Mutating a minibinder against a Phytophthora parasitica protein

The target is a DNA primase/nucleoside triphosphatase C-terminal domain-containing protein from Phytophthora parasitica, possibly just one domain of it.

Target sequence: MTTASNEGIVNYVNELKESGLNGIVHTESQGQYRVERDIMYQHYQRWCETAGEVPDKRSKFCEKLSKLDKRITFKRYKESGATPYGFFFPIDFNQV

Starting binder sequence: QNYYGYSEEELIRAGRRGDSISGVPILGIIHDLLRNPERADPARLLRLIDSAKEAAKKSGSKSLKRVAALWERKVEKFIAAQ

All structures and outcomes described here come from model predictions rather than experiments.

Round 1 tries G28N on the starting design, which is the current lead. G28, in the binder's second helix, lightly brushes the target loop of G23, I24 and V25. The mutation is predicted to diminish binding sharply, and the binder can no longer be placed reliably. Glycine has no side chain, so it may allow a close approach that asparagine obstructs.

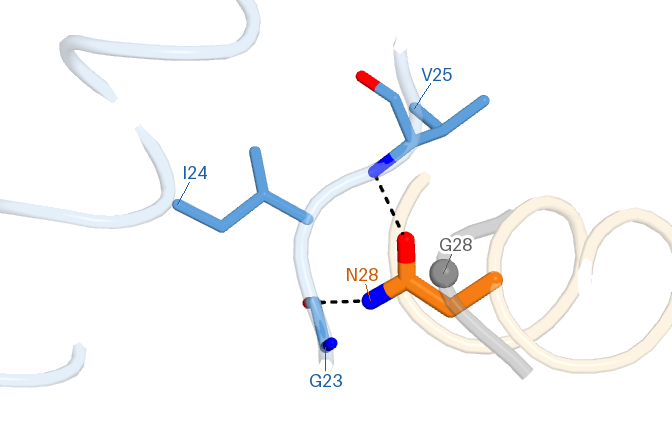
G28N beside target G23, I24 and V25, with the old side chain gray, the new one orange and target residues blue, as in all the close-ups. These views use one predicted model apiece and draw its polar contacts as dashes; only those that persist from model to model count as bonds in the text.

Round 2 tests L64R in the binder's fourth helix, where the leucine grazes target I39 and Q42. Predicted binding is greatly diminished, with no dependable model of the complex. A long, charged arginine is probably a poor neighbor for the hydrophobic I39.

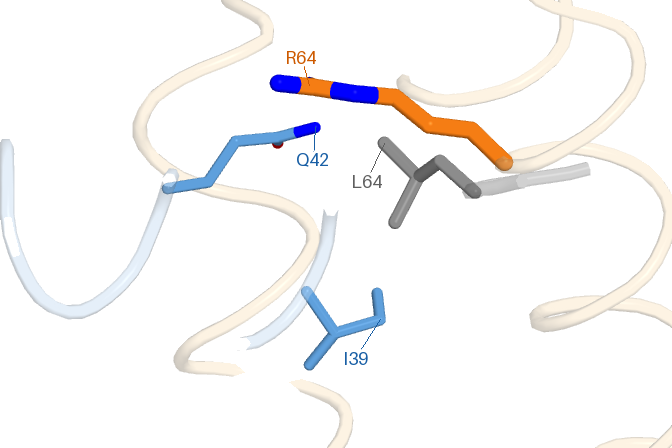
L64R, overlaid on the current lead's pose, with target I39 and Q42.

In round 3, L70F changes a fourth-helix leucine that only just reaches target E79. This is predicted to diminish binding severely, and the binder's position becomes uncertain. The rigid ring may not fit where the more adaptable leucine does.

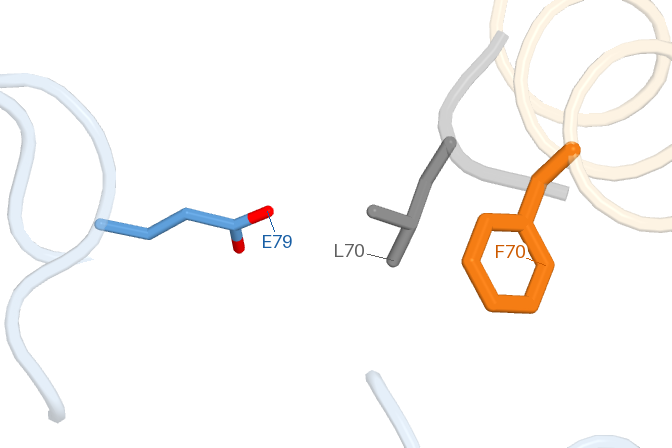
L70F near target E79.

Round 4 makes V24I. Binder V24, in the second helix, rests against I39, Q42 and H43 on a target helix. The mutation is predicted to diminish binding a great deal, leaving no trustworthy arrangement. Isoleucine adds only one carbon, so the site seems sensitive to the exact shape of a branched side chain.

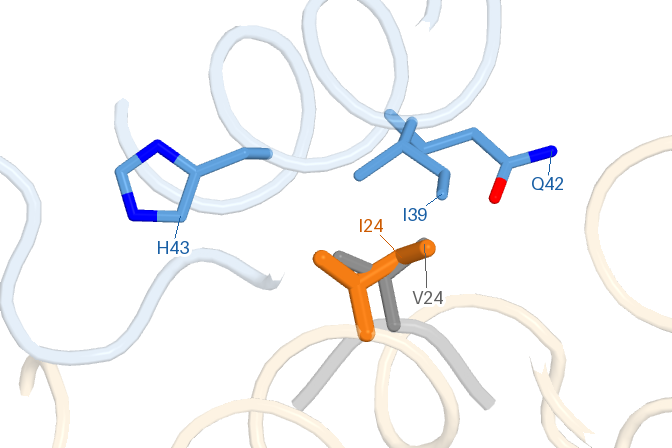
V24I with target I39, Q42 and H43.

Round 5 returns to the binder glycine beside target G23, I24 and V25 with G28A. Alanine is predicted to diminish binding, though less drastically than asparagine, and the docking is again unreliable. The trend suggests that even a methyl group crowds this loop and that a larger group costs more.

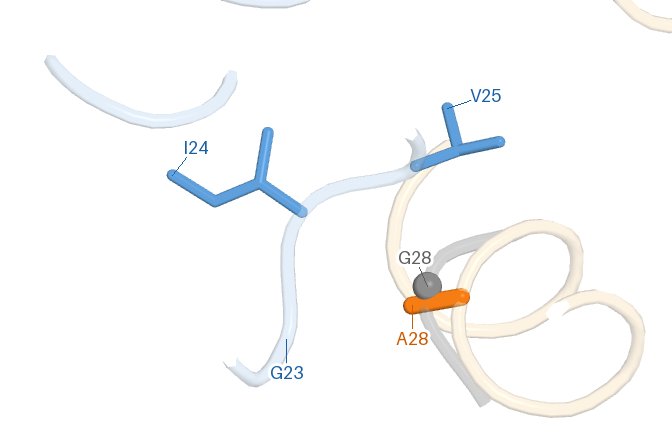
G28A against target G23, I24 and V25.

Y4V, in round 6, alters a tyrosine in the binder's N-terminal loop that lies on target W47 and T50. Binding is predicted to diminish steeply, and no convincing complex emerges. Valine is likely too short to cover the surface that the tyrosine ring does.

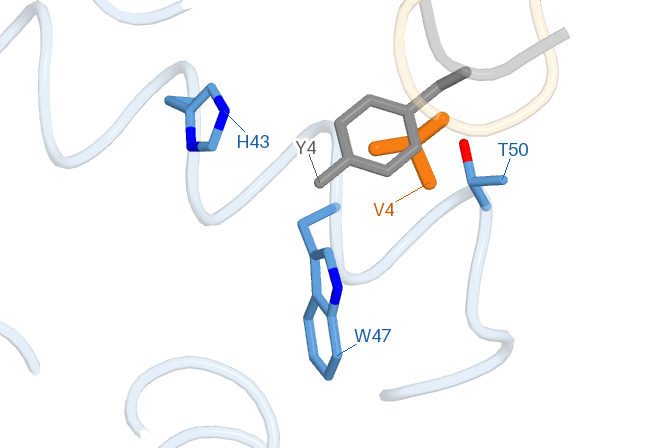
Y4V with target H43, W47 and T50.

Round 7 introduces L11Q in the binder's first helix, where the leucine has only a glancing contact with target R46. The change is predicted to diminish binding, and the binder's placement is in doubt. So faint a contact hardly explains this, but the leucine may help hold the binder's own helices together.

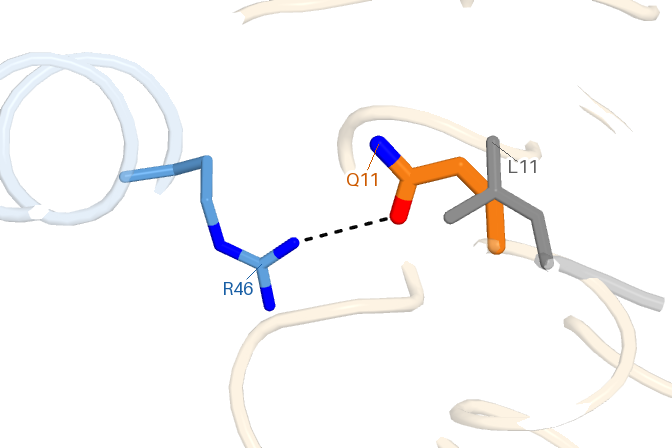
L11Q near target R46.

Round 8 combines L11P+L27W+R66K. Binder L11 skims target R46, and L27 in the second helix leans on target V25. Binder R66, in the fourth helix, forms salt bridges with target E36 and E79 and lies against P84. Together, the mutations are predicted to diminish binding heavily, with no credible docking. Proline can break a helix, tryptophan adds bulk, and lysine is less able than arginine to span separate carboxylates, but their effects cannot be told apart.

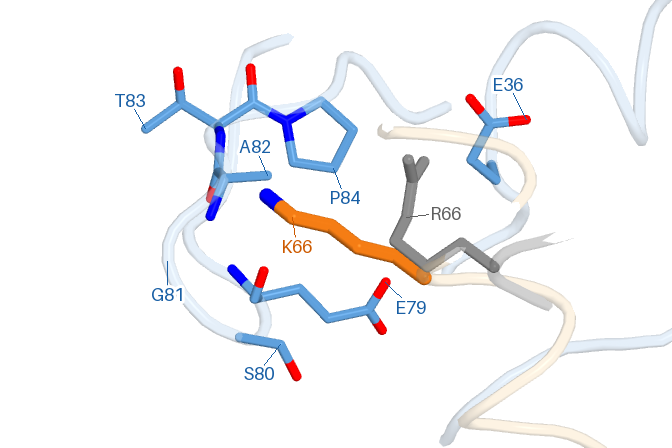
R66K, overlaid on the current lead's pose, with target residues including E36, E79 and P84.

Round 9 tries S63R. This serine in the binder's fourth helix hydrogen-bonds to target E36 and D38 and sits snugly against the latter. Arginine is predicted to diminish binding sharply, and the complex cannot be modelled with confidence. Although its charge complements those acids, it probably cannot fit where a small hydroxyl does.

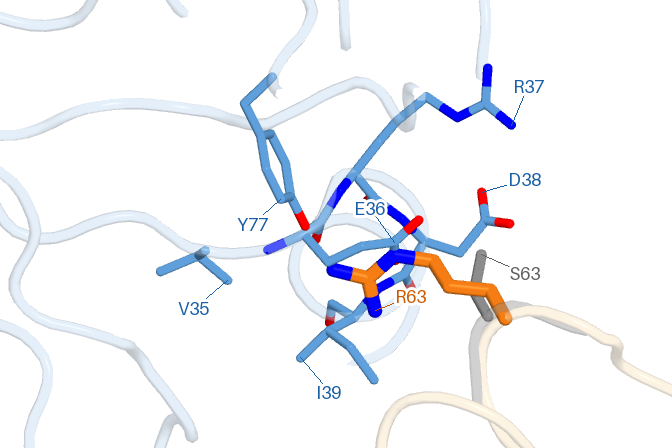
S63R, overlaid on the current lead's pose, with target residues including E36, D38 and I39.

Round 10 brings Y4I+Y6W+S20Y. In the binder's N-terminal loop, Y4 covers target W47 and T50 while Y6 rests on target R46, and S20 in the second helix grazes target Q42. The set is predicted to diminish binding greatly, and the binder finds no clear position. Losing the ring at position 4 echoes Y4V, though the added bulk at 6 and 20 could matter as much.

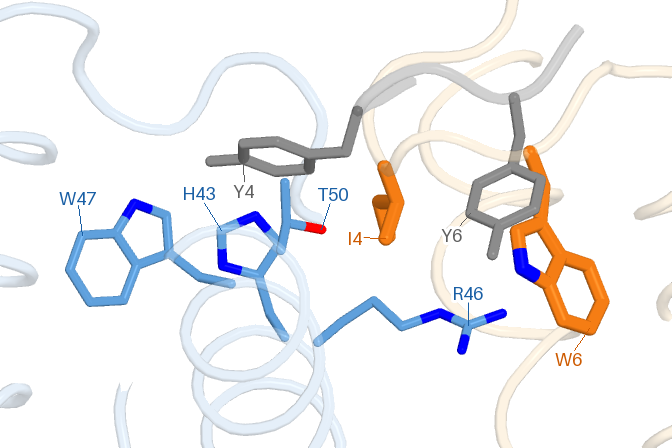
Y4I+Y6W with target H43, R46, W47 and T50.

Round 11 tests Y6G+L70F+W71Y. Binder Y6 lies along target R46, while in the fourth helix L70 brushes target E79 and W71 presses on target V25. Predicted binding diminishes by a wide margin, without a reliable bound structure. L70F was already costly alone, so this says little about the other two mutations.

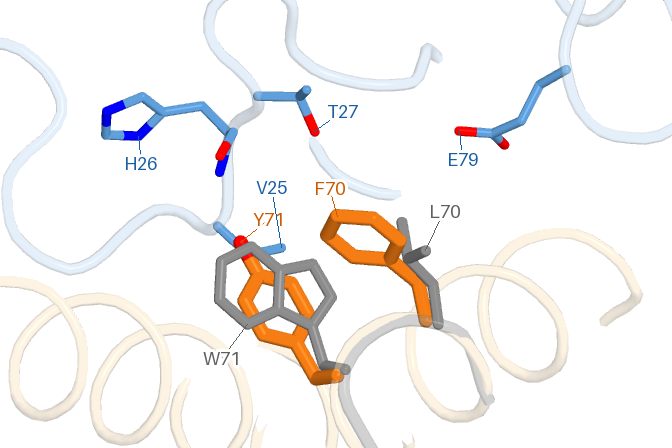
W71Y+L70F, overlaid on the current lead's pose, with target V25, H26, T27 and E79.

In round 12, L27E replaces the binder leucine that nestles against target V25. The mutation is predicted to diminish binding severely, and the docking becomes uncertain. A carboxylate pressed against valine would give up water with no polar partner in return, which may explain the loss.

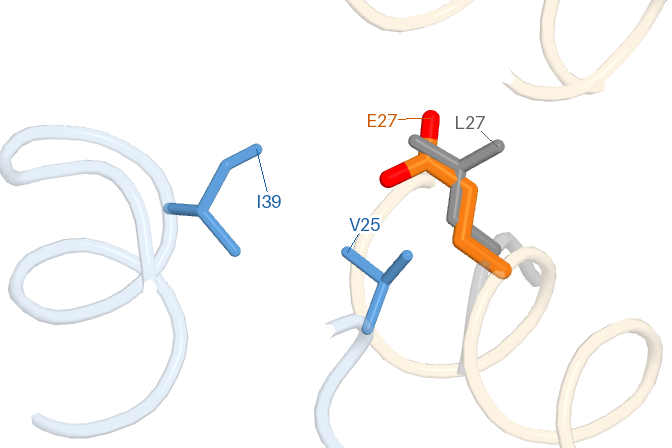
L27E, overlaid on the current lead's pose, with target V25 and I39.

Round 13 makes L11Y, at the binder leucine on the fringe of target R46. Binding is predicted to be strongly diminished, with no dependable placement. Since both glutamine and tyrosine do poorly, leucine's shape and hydrophobicity may be needed for the binder's own packing.

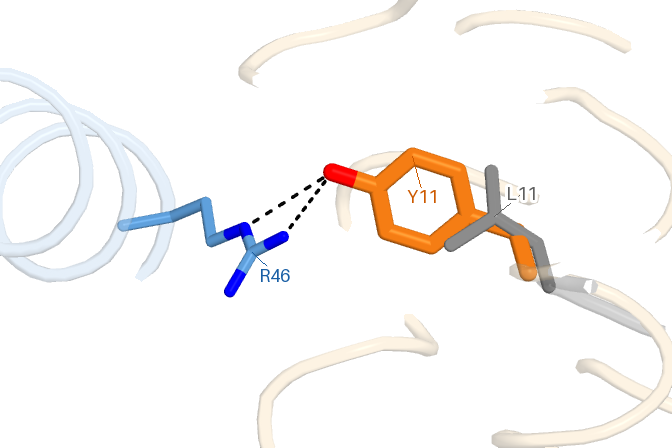
L11Y near target R46.

Round 14 tries V24Q at the binder valine that meets target I39, Q42 and H43. It is predicted to boost binding, and the variant becomes the current lead. Glutamine keeps those contacts and adds a hydrogen bond to the backbone of target G23, although binder Y6 comes away from target R46. Unlike isoleucine, glutamine is unbranched near the backbone and has a polar tip, which may let it fit and reach the loop.

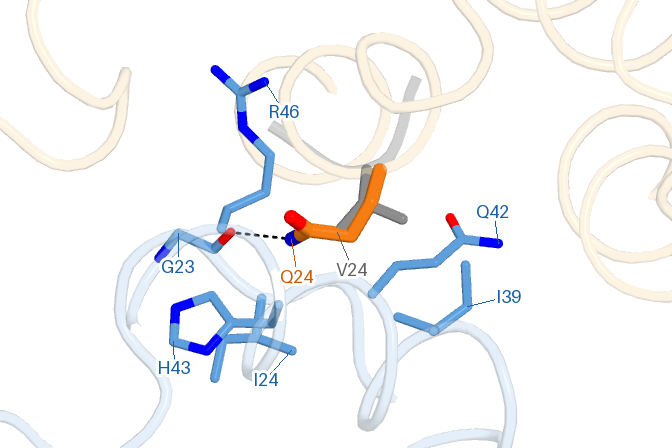
V24Q with target G23, I24, I39, Q42, H43 and R46.

Round 15 adds N2R+P25D+W71M. Binder N2, in the N-terminal loop, has no lasting target contact, P25 in the second helix just reaches target R46, and W71 lies on target V25. The combination is predicted to boost binding greatly, and all three mutations pass into the current lead.

Binder D25 now sits against target R46 and forms a salt bridge with it, M71 keeps the contact with target V25, and R2 still has no steady partner. Elsewhere, binder Y6 returns to target R46 and hydrogen-bonds to E49, and binder I21 meets target Q42. Binder L27 leaves target V25, and the hydrogen bonds from binder Q24 and H31 to the backbone of target G23 and H26, respectively, disappear. The new charge pair is an appealing explanation, but no variant isolates it.

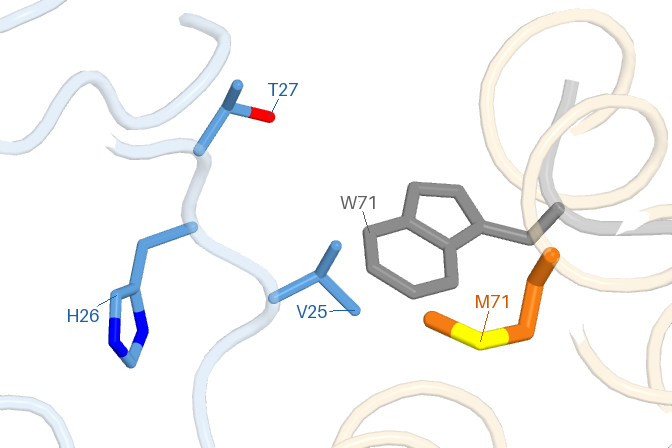
W71M with target V25, H26 and T27.

Round 16 tests Q24L+H31R+D32E, all in the binder's second helix. Q24 contacts target I39, Q42 and H43, H31 rests on target V25 and H26 and hydrogen-bonds to the latter, and D32 hydrogen-bonds to the backbone of target G23. This set is predicted to diminish binding sharply, leaving no reliable complex. Longer side chains at 31 and 32 may overshoot their partners, or leucine may fit poorly at 24, but the cause is unresolved.

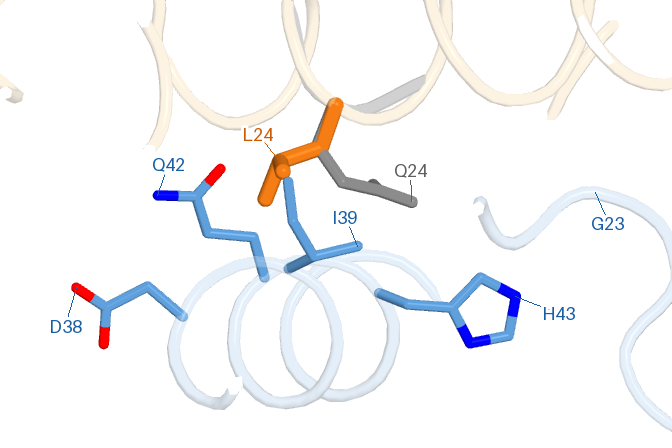
Q24L, overlaid on the current lead's pose, with target G23, D38, I39, Q42 and H43.

Round 17 applies Y4W+G28H+S61Y. In the current lead, binder Y4 hydrogen-bonds to target H43 and lies on R46 and T50. Binder G28 skirts target G23, I24 and V25, and S61, in a binder loop, grazes target Q42. The mutations are predicted to diminish binding substantially.

This time the contacts can be read. Binder W4 spreads over target H43, R46, W47 and T50 but lacks the hydrogen bond. Binder H28 presses on the target loop and hydrogen-bonds to Q42 and the V25 backbone, Y61 makes no steady contact, and L70 settles on target E79. Meanwhile, binder I21, S22 and Q24 lose contacts with target Q45, R46 and H43, respectively. Bulk at 28 may displace the second helix, in keeping with the earlier mutations there, though the blame cannot be assigned. New contacts do not guarantee a better prediction.

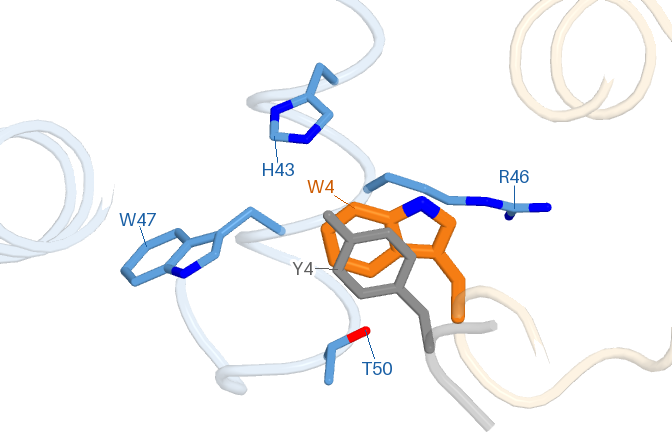
Y4W with target H43, R46, W47 and T50.

Round 18 tries Q24V, restoring the original residue where the binder's glutamine touches target I39, Q42 and H43. A boost in binding is predicted, and this variant becomes the current lead. Valine contacts target I39 and Q42, binder S20 and the I21 backbone gain hydrogen bonds to target Q42, and binder L27 returns to target V25. Glutamine had already lost its bond to target G23 in round 15, so compact valine may now let the helix seat better. The preferred residue appears to depend on the surrounding sequence.

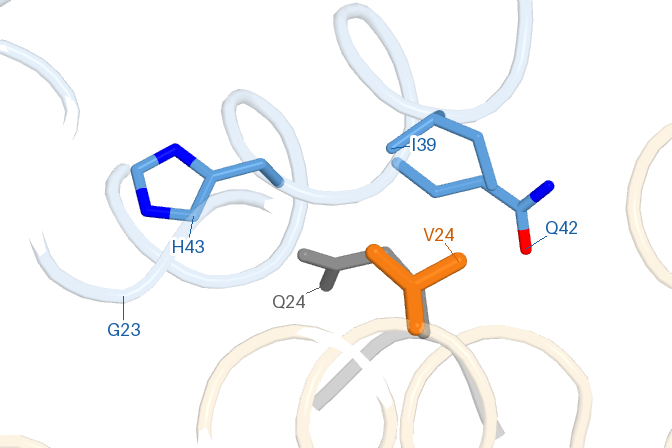
Q24V with target G23, I39, Q42 and H43.

The best design overall is the round 18 variant, which differs from the start by N2R+P25D+W71M. It is predicted to bind far better than the starting design, with a confidently modelled interface.

Final binder sequence: QRYYGYSEEELIRAGRRGDSISGVDILGIIHDLLRNPERADPARLLRLIDSAKEAAKKSGSKSLKRVAALMERKVEKFIAAQ

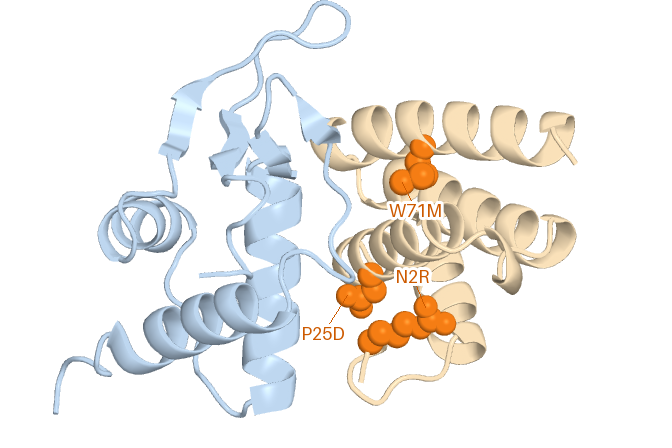
The whole final complex, with the target pale blue, the binder pale orange and side chains that differ from the start as orange spheres.

Along the target's helical face, the predictions favor surrounding R46 with acidic, polar and aromatic partners: binder D19 and D25 for salt bridges, S22 for a hydrogen bond, and Y4, Y6 and I21 for packing. The tyrosines also hydrogen-bond to target H43 and E49, and Y4 covers W47 and T50. Binder S20 and the I21 backbone engage target Q42. Beside target I39 and Q42, position 24 does best with valine in the final sequence, although glutamine is preferred in the starting one.

Around target V25, the predictions favor hydrophobic side chains, namely binder L27, V67 and M71, with H31 and D32 hydrogen-bonding to the same loop and glycine leaving room at 28. The acidic patch of target E36, D38 and E79 suits a small hydroxyl at binder position 63 and arginine at 66.

The predictions argue against any side chain tried at binder position 28, isoleucine at 24, valine at 4, glutamate at 27 and arginine at 63. They also favor keeping the leucines at 11, 64 and 70, where every replacement tried is costly even though the original residues scarcely touch the target in the starting design.